# Antibody side chains at a helical surface of a LysR family regulator

This site confronts a binder with mixed chemistry: acidic and basic side chains lie among small polar groups and nonpolar patches, mostly on helices. An antibody has to cover that surface while compensating the polar groups it takes out of water. The target is a LysR family transcriptional regulator from Streptococcus parasuis, possibly a single domain of it.

Target sequence: MLQLQQLEQLIAFADQGTLSKAAEVLLISQPSLTRNMQSLEDDLGVQLFQRSKNKLILTETGKYTVQQARNGNLATHSRQSDKDKVHCSKRLGRL

Starting antibody Fv: VH: EVQLVESGGGLVQPGGSLRLSCAASGFTYSNAEVHWVRQAPGKGLEWVASIELKLGFTYYADSVKGRFTISADTSKNTAYLQMNSLRAEDTAVYYCARSDYDYYNIYGMQYWGQGTLVTVSS VL: DIQMTQSPSSLSASVGDRVTITCRASQSIRDNLAWYQQKPGKAPKLLIYSRYSLQSGVPSRFSGSRSGTDFTLTISSLQPEDFATYYCQQTFSDPYTFGEGTKVEIK

A model of the two together, with the target as the first chain:
């Protein structure tokens, strides 16, 4: 349940481009959103975000996680990767 | 250098009102929260209210909800605590504090003022 | 609300002692815990944020650790300036509650 909300917040970041804009759309403070995103990274055991120059962007794992989260909300199957530790939509459905 | 200075404390009767100010200097307004934390005589620290400066979200302790209002005027680098319907149990030193943040660091309350005393007594 | 149970309420120690103070959260707060030092008549001072990150200008004899919901502040070798009251605070969610404090006194 909490991971599902955090996945929706991750999608909001992907849609909006910055944590500030995503927080505004989500009607929460940016520090609250940051805590939720760090908690999601800890729960998944992966790095979803990285710094590029002066802004925060998704890692390749972050992009994959967003793709799977969007598809899980539509009951579509997830794409598998042998090196990818993130199958969050399938695993959330089994917890 | 960076500094927070509280003002507006004083003696007030129960049911009265006060407005506290927290003037900031030496900061660039960026990703930060401003907090009010109080300490009753001989007691521990109690969080009262917070405002996130960029988006304006506010948060309150249950003991002050509906009576206190936190606000900020970023053009004046000043935060405020409007305290209405004051009670004897609101008697405390009121500190303002500031927490910076970014994605990699959500700091605690890094900067503190020296406090302003509010006494609510008949 | 997340309650922070701090122990001991006071302790006596000598200069050079290793001192530990504990703080227990009533539920998971991840690493969102800060430690503060307060001397009489002064504002609190941030020592540690996010469990173990040392605030700038704080001596390396201060350290933090976590085991589940139990957090520990350690002073590896107590100095005369370390006699003060120490507070933990959870920074995970509002209300951002403090522990009740631990007074560290000279023995």
């Amino acid at each position: 349940m909490l991971q599902l909300q955090q996945l929706e917040q991750l999608i909001a970041f992907a849609d909006q481009g910055t944590l500030s804009k995503a927080a505004e759309v989500l009607l929460i403070s940016q520090p609250s959103l940051t805590r939720n995103m760090q908690s999601l990274e800890d729960d998944l055991g992966v790095q979803l975000f990285q710094r590029s120059k002066n802004k925060l962007i998704l890692t390749e794992t972050g992009k994959y996680t967003v793709q799977q989260a969007r598809n899980g909300n539509l009951a579509t199957h997830s794409r598998q990767s042998d090196k990818d530790k993130v199958h969050c939509s399938k695993r959330l459905g089994r917890l | 250098e960076v500094q927070l200075v509280e003002s507006g404390g004083g003696l007030v009767q129960p049911g009265g009102s006060l407005r506290l100010s927290c003037a900031a200097s030496g900061f660039t307004y960026s990703n930060a929260e401003v907090h009010w934390v109080r300490q009753a005589p001989g007691k521990g620290l109690e969080w009262v209210a917070s405002i996130e400066l960029k988006l304006g979200f506010t948060y309150y302790a249950d003991s002050v909800k509906g009576r206190f209002t936190i606000s900020a005027d970023t053009s004046k680098n000043t935060a405020y605590l409007q305290m209405n319907s004051l009670r004897a149990e609101d008697t405390a030193v009121y500190y303002c504090a500031r927490s910076d943040y970014d994605y990699y660091n959500i700091y605690g309350m890094q900067y503190w003022g020296q406090g302003t005393l509010v006494t609510v007594s008949s | 609300d997340i309650q922070m149970t701090q122990s001991p309420s006071s302790l006596s120690a000598s200069v050079g002692d290793r001192v530990t103070i504990t703080c227990r959260a009533s539920q998971s707060i991840r690493d969102n815990l800060a430690w503060y030092q307060q001397k009489p008549g002064k504002a609190p001072k941030l020592l540690i944020y996010s469990r173990y990150s040392l605030q700038s200008g704080v001596p390396s004899r201060f350290s933090g650790s976590r085991s589940g919901t139990d957090f520990t502040l350690t002073i590896s070798s107590l100095q005369p300036e370390d006699f003060a009251t120490y507070y933990c605070q959870q920074t995970f969610s509002d209300p951002y509650t403090f522990g009740e404090g631990t007074k560290v006194e000279i023995k």

All structures and binding effects described here are computed, and none is measured in a laboratory. Antibody residues are labelled heavy or light and numbered sequentially along each chain. Each variant is made from, and compared with, the incumbent, meaning the best design so far.

## Heavy CDR-H1 and CDR-H2 around target Leu27 to Pro31

The first variant, heavy p.Phe57Met, replaces a CDR-H2 ring that lies against the target loop of Leu27, Ile28 and Ser29. The predicted effect is negative. Methionine reaches the same residues, and light Tyr96 gains a hydrogen bond to target Arg35, so the contacts alone do not explain the decline. A rigid ring may fit this loop better than a flexible chain.

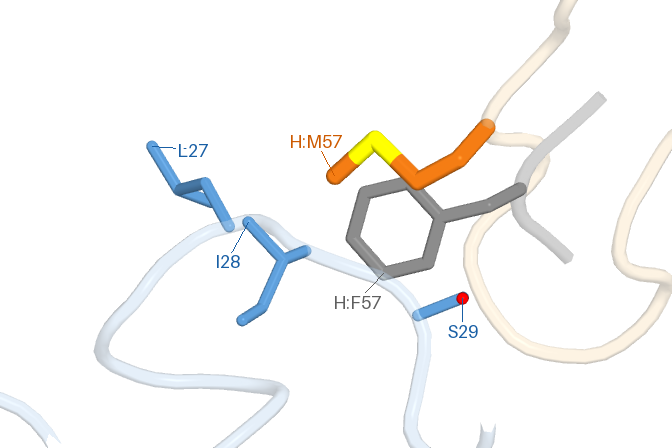
Heavy p.Phe57Met beside target Leu27, Ile28 and Ser29, with the old side chain gray, the new one orange and target residues blue. Throughout, dashed lines are the polar contacts of just the one model drawn; a bond that most other predictions lack is treated as absent in the text.

In CDR-H1, heavy p.Glu33Lys reverses the charge of a residue touching target Pro31. The predicted effect is strongly negative, and no reliable binding pose emerges. Repulsion from nearby target Arg35 is a plausible cause.

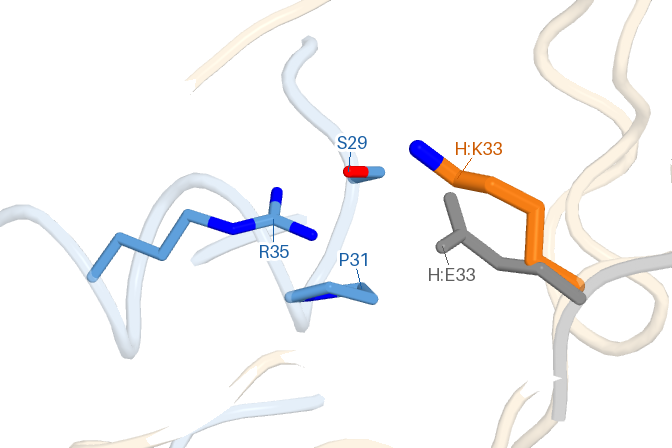
Heavy p.Glu33Lys, overlaid on the earlier design's pose, with target Ser29, Pro31 and Arg35.

Heavy p.Phe57Asp exchanges the ring covering target Leu27, Ile28 and Ser29 for a short carboxylate. This has a strongly negative predicted effect. The complex cannot be placed with confidence, perhaps because aspartate offers little nonpolar surface and is costly to strip of water.

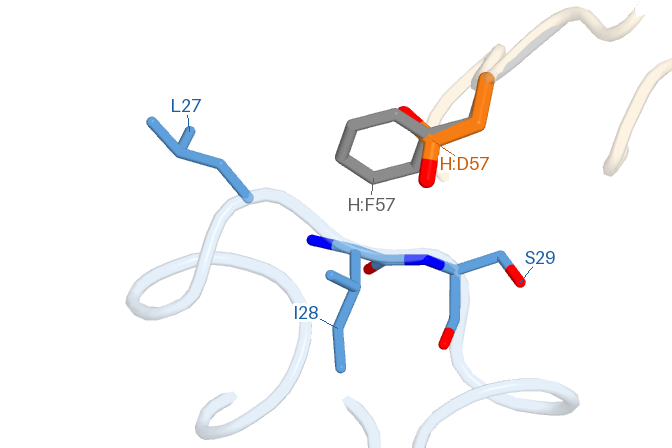
Heavy p.Phe57Asp, overlaid on the earlier design's pose, with target Leu27, Ile28 and Ser29.

## The acidic patches

Light p.Arg30Trp removes a CDR-L1 arginine that forms a salt bridge with target Asp43. The predicted effect is neutral, and the starting design remains the incumbent. Tryptophan lies along target Ser39, Asp42 and Asp43 and hydrogen-bonds to the last, which may offset the lost charge pair.

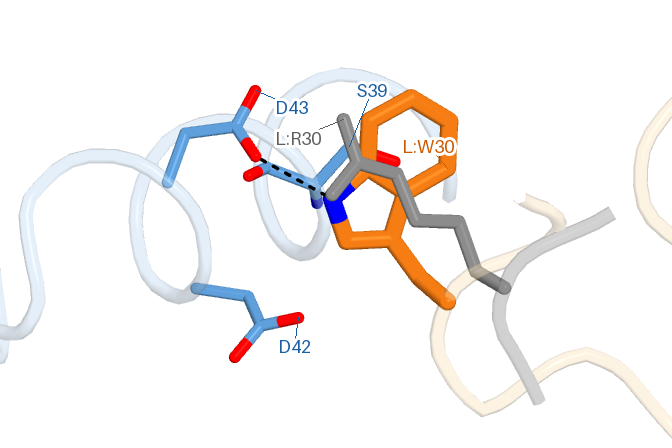
Light p.Arg30Trp with target Ser39, Asp42 and Asp43.

The next variant combines heavy p.Leu55Gln with light p.Arg30Asn, replacing a leucine that touches target Glu24 and the arginine paired with target Asp43. Together they have a neutral predicted effect, and neither is kept. The glutamine hydrogen-bonds to the backbone of target Ile28 and Gln30 and contacts Ser29, while the asparagine rests against target Asp42. Each substitution may matter little, or their effects may cancel.

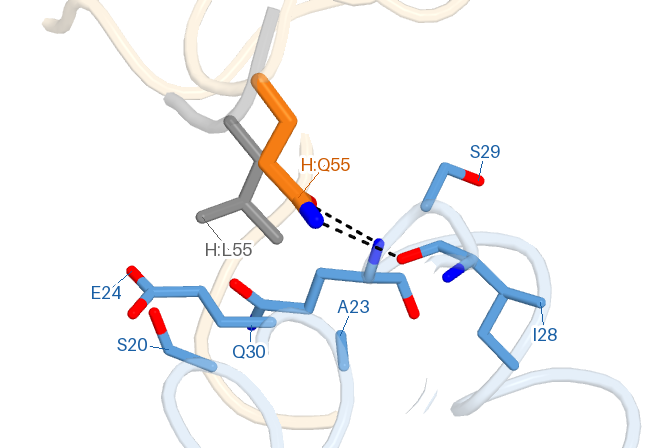
Heavy p.Leu55Gln with target Glu24, Ile28, Ser29, Gln30 and their neighbours.

## CDR-H3 and the light chain along the central helix

Heavy p.Ile106Asp puts an acid in place of a CDR-H3 isoleucine seated against target Thr34 and Arg35. Its predicted effect is strongly negative, leaving no dependable pose. Although the target arginine offers an opposite charge, this position probably needs nonpolar bulk.

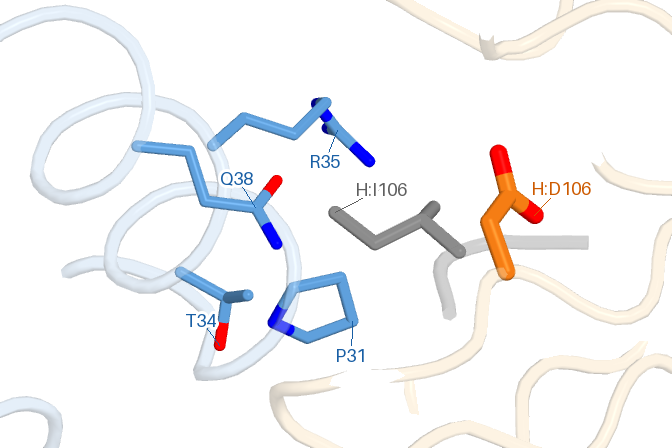
Heavy p.Ile106Asp with target Pro31, Thr34, Arg35 and Gln38.

Heavy p.Tyr101Pro arrives together with light p.Thr91Gln. The tyrosine covers target Gln30 and Pro31, and the threonine's backbone hydrogen-bonds to target Arg35. For the pair, the predicted effect is strongly negative, and the binding geometry becomes uncertain. Proline removes an aromatic surface and may distort CDR-H3, while glutamine may crowd CDR-L3, but their contributions cannot be separated.

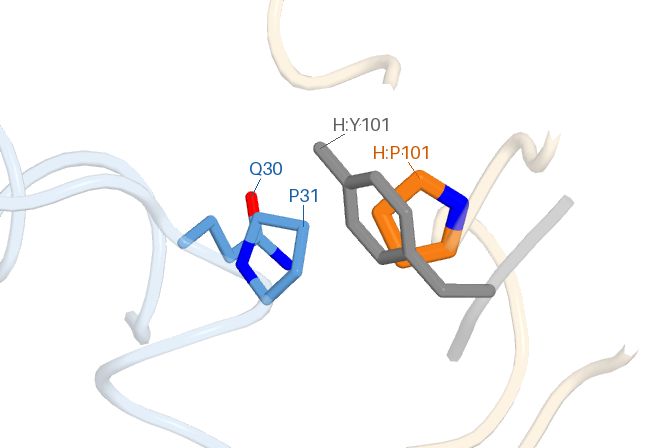
Heavy p.Tyr101Pro with target Gln30 and Pro31.

Light p.Asn32Phe enlarges a CDR-L1 residue that only grazes target Arg35. The predicted effect is positive, and this variant becomes the incumbent. The ring settles against target Arg35 and Gln38, while heavy Tyr103 loses contact with target Leu56. Arginine and glutamine have hydrocarbon stems, which may suit a nonpolar neighbour.

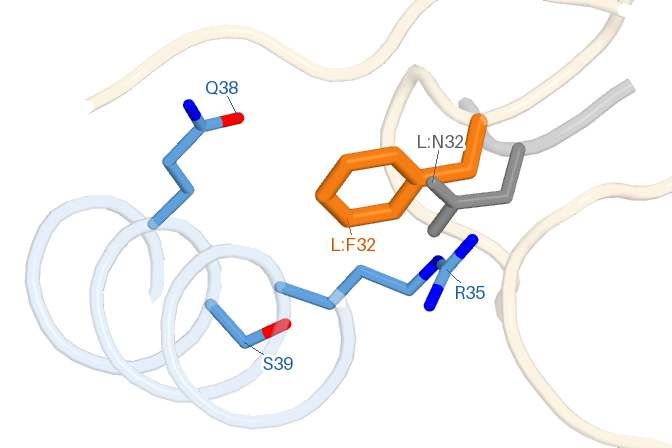
Light p.Asn32Phe with target Arg35, Gln38 and Ser39.

Light p.Phe32Leu then swaps that ring, lying against target Arg35 and Gln38, for a smaller aliphatic group. With a neutral predicted effect, phenylalanine stays. Leucine makes only glancing contact with target Arg35, and heavy Tyr103 picks up target Lys55. Nonpolar character may therefore matter more than the ring's particular contacts, or the CDR-H3 contact may compensate.

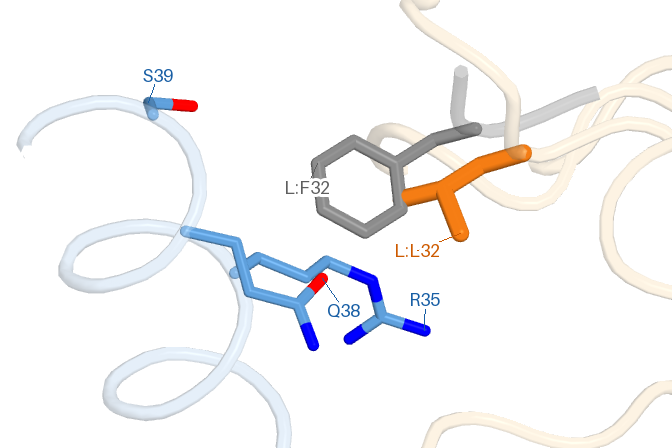
Light p.Phe32Leu with target Arg35, Gln38 and Ser39.

Heavy p.Tyr104Arg alters a residue that, in the incumbent, nestles among target Leu19, Thr34, Met37, Gln38, Phe49 and Leu56. The tyrosine also hydrogen-bonds to target Glu41 and, through its own backbone, to Gln38. Here the predicted effect is negative. Arginine makes only a salt bridge with target Glu41, apparently too little to repay vacating a largely hydrophobic pocket.

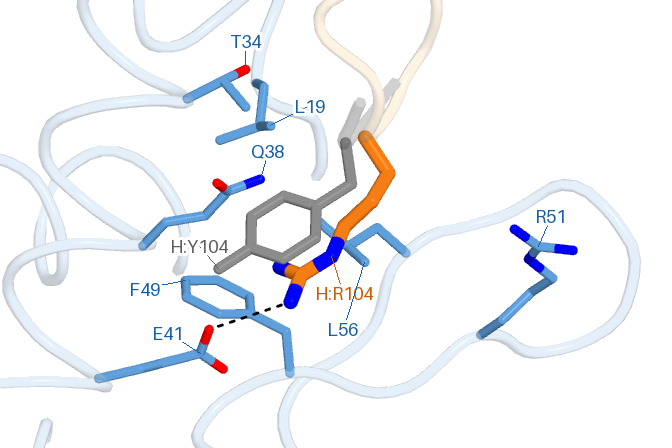
Heavy p.Tyr104Arg with target Leu19, Thr34, Gln38, Glu41, Phe49, Arg51 and Leu56.

Another variant joins heavy p.Glu33Gly to light p.Arg30Pro. The glutamate touches target Pro31, while the arginine now lies against target Ser39 and forms a salt bridge with Asp42. The combined predicted effect is strongly negative. Glycine has no stable target contact, and proline merely brushes target Ser39 and Asp42. Heavy Tyr59 loses its hydrogen bond to target Ser29, although heavy Lys54 gains a salt bridge with target Glu24. Lost contacts or altered backbone flexibility at either substituted position could be responsible.

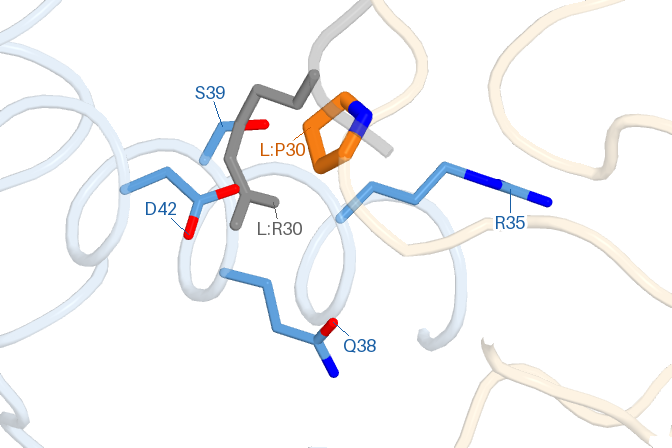
Light p.Arg30Pro with target Arg35, Gln38, Ser39 and Asp42.

## The heavy chain across target Ser20 to Pro31

Heavy p.Phe57Asn places a small amide where the ring meets target Leu27, Ile28 and Ser29. A negative predicted effect follows. Asparagine still touches target Ile28 and Ser29 and hydrogen-bonds to the Ile28 backbone, but no longer reaches Leu27. Taken with methionine and aspartate, this suggests that the loop prefers a broad aromatic face and tolerates a negative charge least.

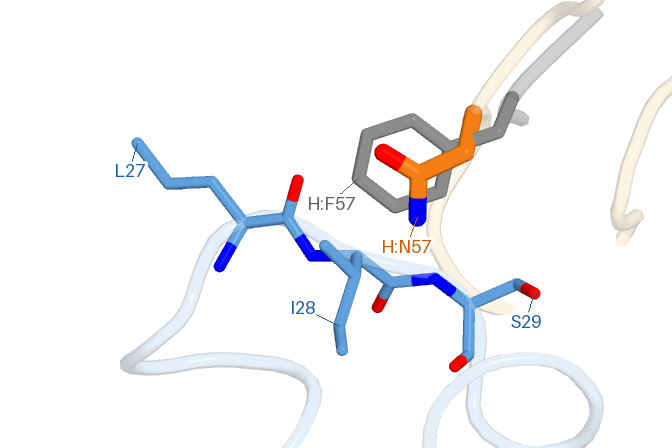
Heavy p.Phe57Asn with target Leu27, Ile28 and Ser29.

Heavy p.Leu55Arg lengthens and charges a side chain resting on target Ala23 and Glu24. The predicted effect is positive, and the substitution joins light Phe32 in a new incumbent. Arginine retains those contacts, forms a salt bridge with target Glu24, and hydrogen-bonds to the side chain and backbone of target Ser20. Elsewhere, heavy Glu52 gains a hydrogen bond to the target Gln30 backbone, and heavy Tyr103 meets target Lys55 and Leu56. The benefit probably comes from adding complementary charge while keeping a hydrocarbon stem, a combination the earlier glutamine does not offer.

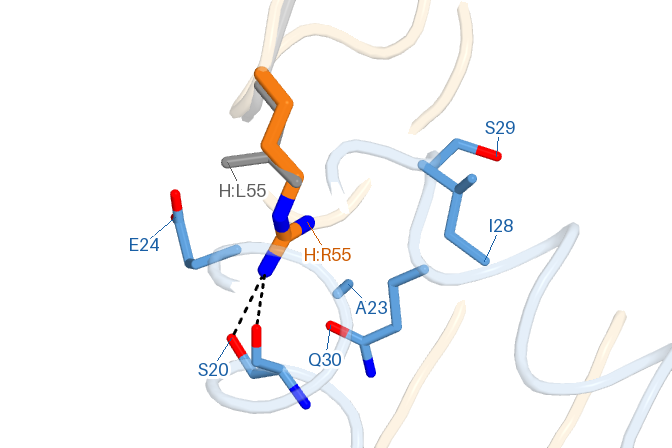
Heavy p.Leu55Arg with target Ser20, Ala23, Glu24 and their neighbours.

Heavy p.Tyr101Ser trims away the ring over target Gln30 and Pro31. The predicted effect proves strongly negative, with no trustworthy pose. Because this substitution stands alone, it points to the tyrosine side chain as important, whether for covering the target or for shaping CDR-H3. Its loss could also account for the earlier proline-containing variant.

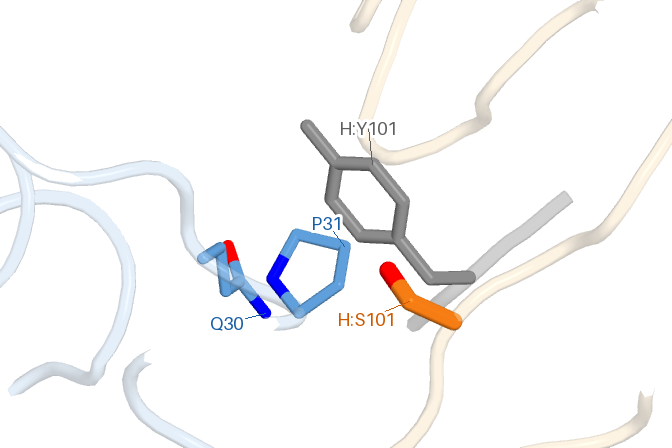
Heavy p.Tyr101Ser with target Gln30 and Pro31.

## The light chain near target Ser39 to Asp43

Light p.Arg30His is paired with light p.Arg51Ala. In this incumbent, light Arg30 bridges to target Asp43, whereas light Arg51, in CDR-L2, has no persistent target contact. Their joint predicted effect is positive, and both are carried forward. Histidine sits against target Ser39 and Asp42 and hydrogen-bonds to the latter, while alanine still makes no lasting contact. The gain could reflect the histidine's fit, an indirect effect of the alanine, or both.

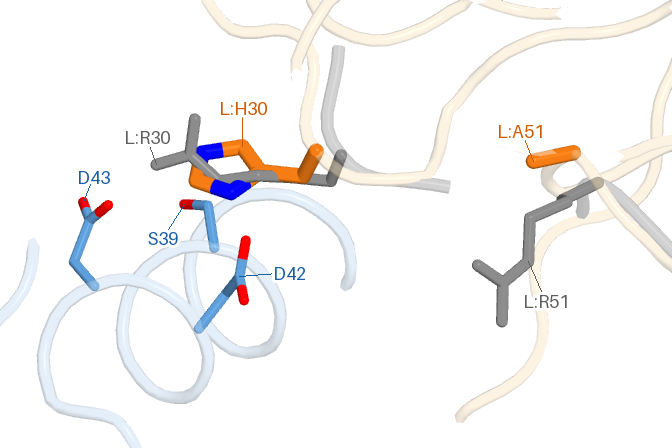
Light p.Arg30His and light p.Arg51Ala with target Ser39, Asp42 and Asp43.

Light p.His30Asn replaces the imidazole that touches target Ser39 and bonds to Asp42. The predicted effect is negative, so histidine remains. Asparagine touches the same residues, but its hydrogen bond goes to target Ser39, and heavy Arg55 loses contact with target Ala23. Histidine's ring or its bond to the carboxylate may be the advantage, though this comparison does not show that histidine alone improves on arginine.

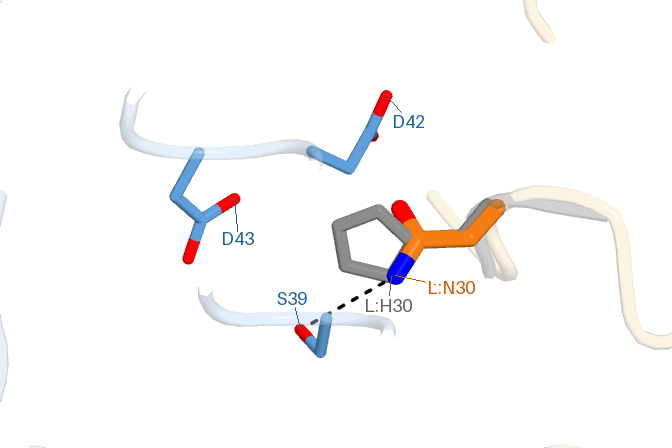
Light p.His30Asn with target Ser39, Asp42 and Asp43.

## The whole interface

The best design carries heavy p.Leu55Arg with light p.Arg30His, p.Asn32Phe and p.Arg51Ala. Relative to the start, the predicted effect is strongly positive, and the interface is modelled with confidence.

Final antibody Fv: VH: EVQLVESGGGLVQPGGSLRLSCAASGFTYSNAEVHWVRQAPGKGLEWVASIELKRGFTYYADSVKGRFTISADTSKNTAYLQMNSLRAEDTAVYYCARSDYDYYNIYGMQYWGQGTLVTVSS VL: DIQMTQSPSSLSASVGDRVTITCRASQSIHDFLAWYQQKPGKAPKLLIYSAYSLQSGVPSRFSGSRSGTDFTLTISSLQPEDFATYYCQQTFSDPYTFGEGTKVEIK

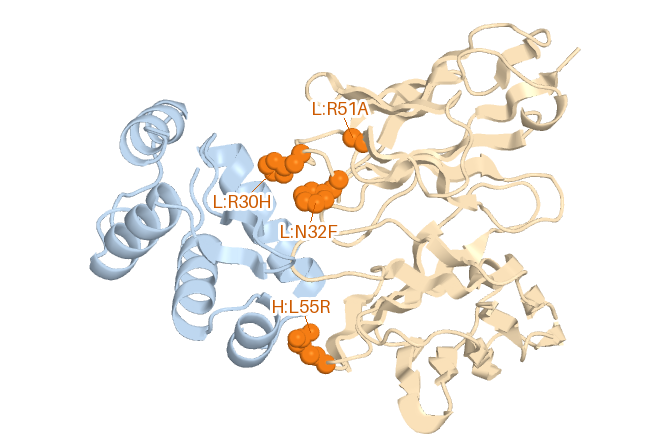
The final complex, with the target pale blue, the antibody pale orange and side chains that differ from the start as orange spheres.

The predictions favor an aromatic and nonpolar core supplied by the heavy chain. Heavy Phe57 covers the target loop from Leu27 to Ser29, heavy Tyr101 lies over target Gln30 and Pro31, and heavy Ile106 meets target Pro31 and Thr34. Heavy Tyr104 fills the pocket lined by target Leu19, Met37, Phe49 and Leu56 while hydrogen-bonding to Glu41.

Around that core, they favor side chains matched to the local polar groups. These are arginine at heavy 55 for target Ser20 and Glu24, and glutamate at heavy 33, which forms a salt bridge with target Arg35 in the final model. Light 32 suits a nonpolar residue, either phenylalanine or leucine. Light 30 accepts several side chains able to hydrogen-bond to target Asp42 or Asp43, with histidine preferred over asparagine.

The predictions argue against aspartate at heavy 57 or 106, lysine at heavy 33, and the pairing of glycine at heavy 33 with proline at light 30. They also disfavor giving up the core's aromatic rings, even in exchange for a new hydrogen bond or salt bridge.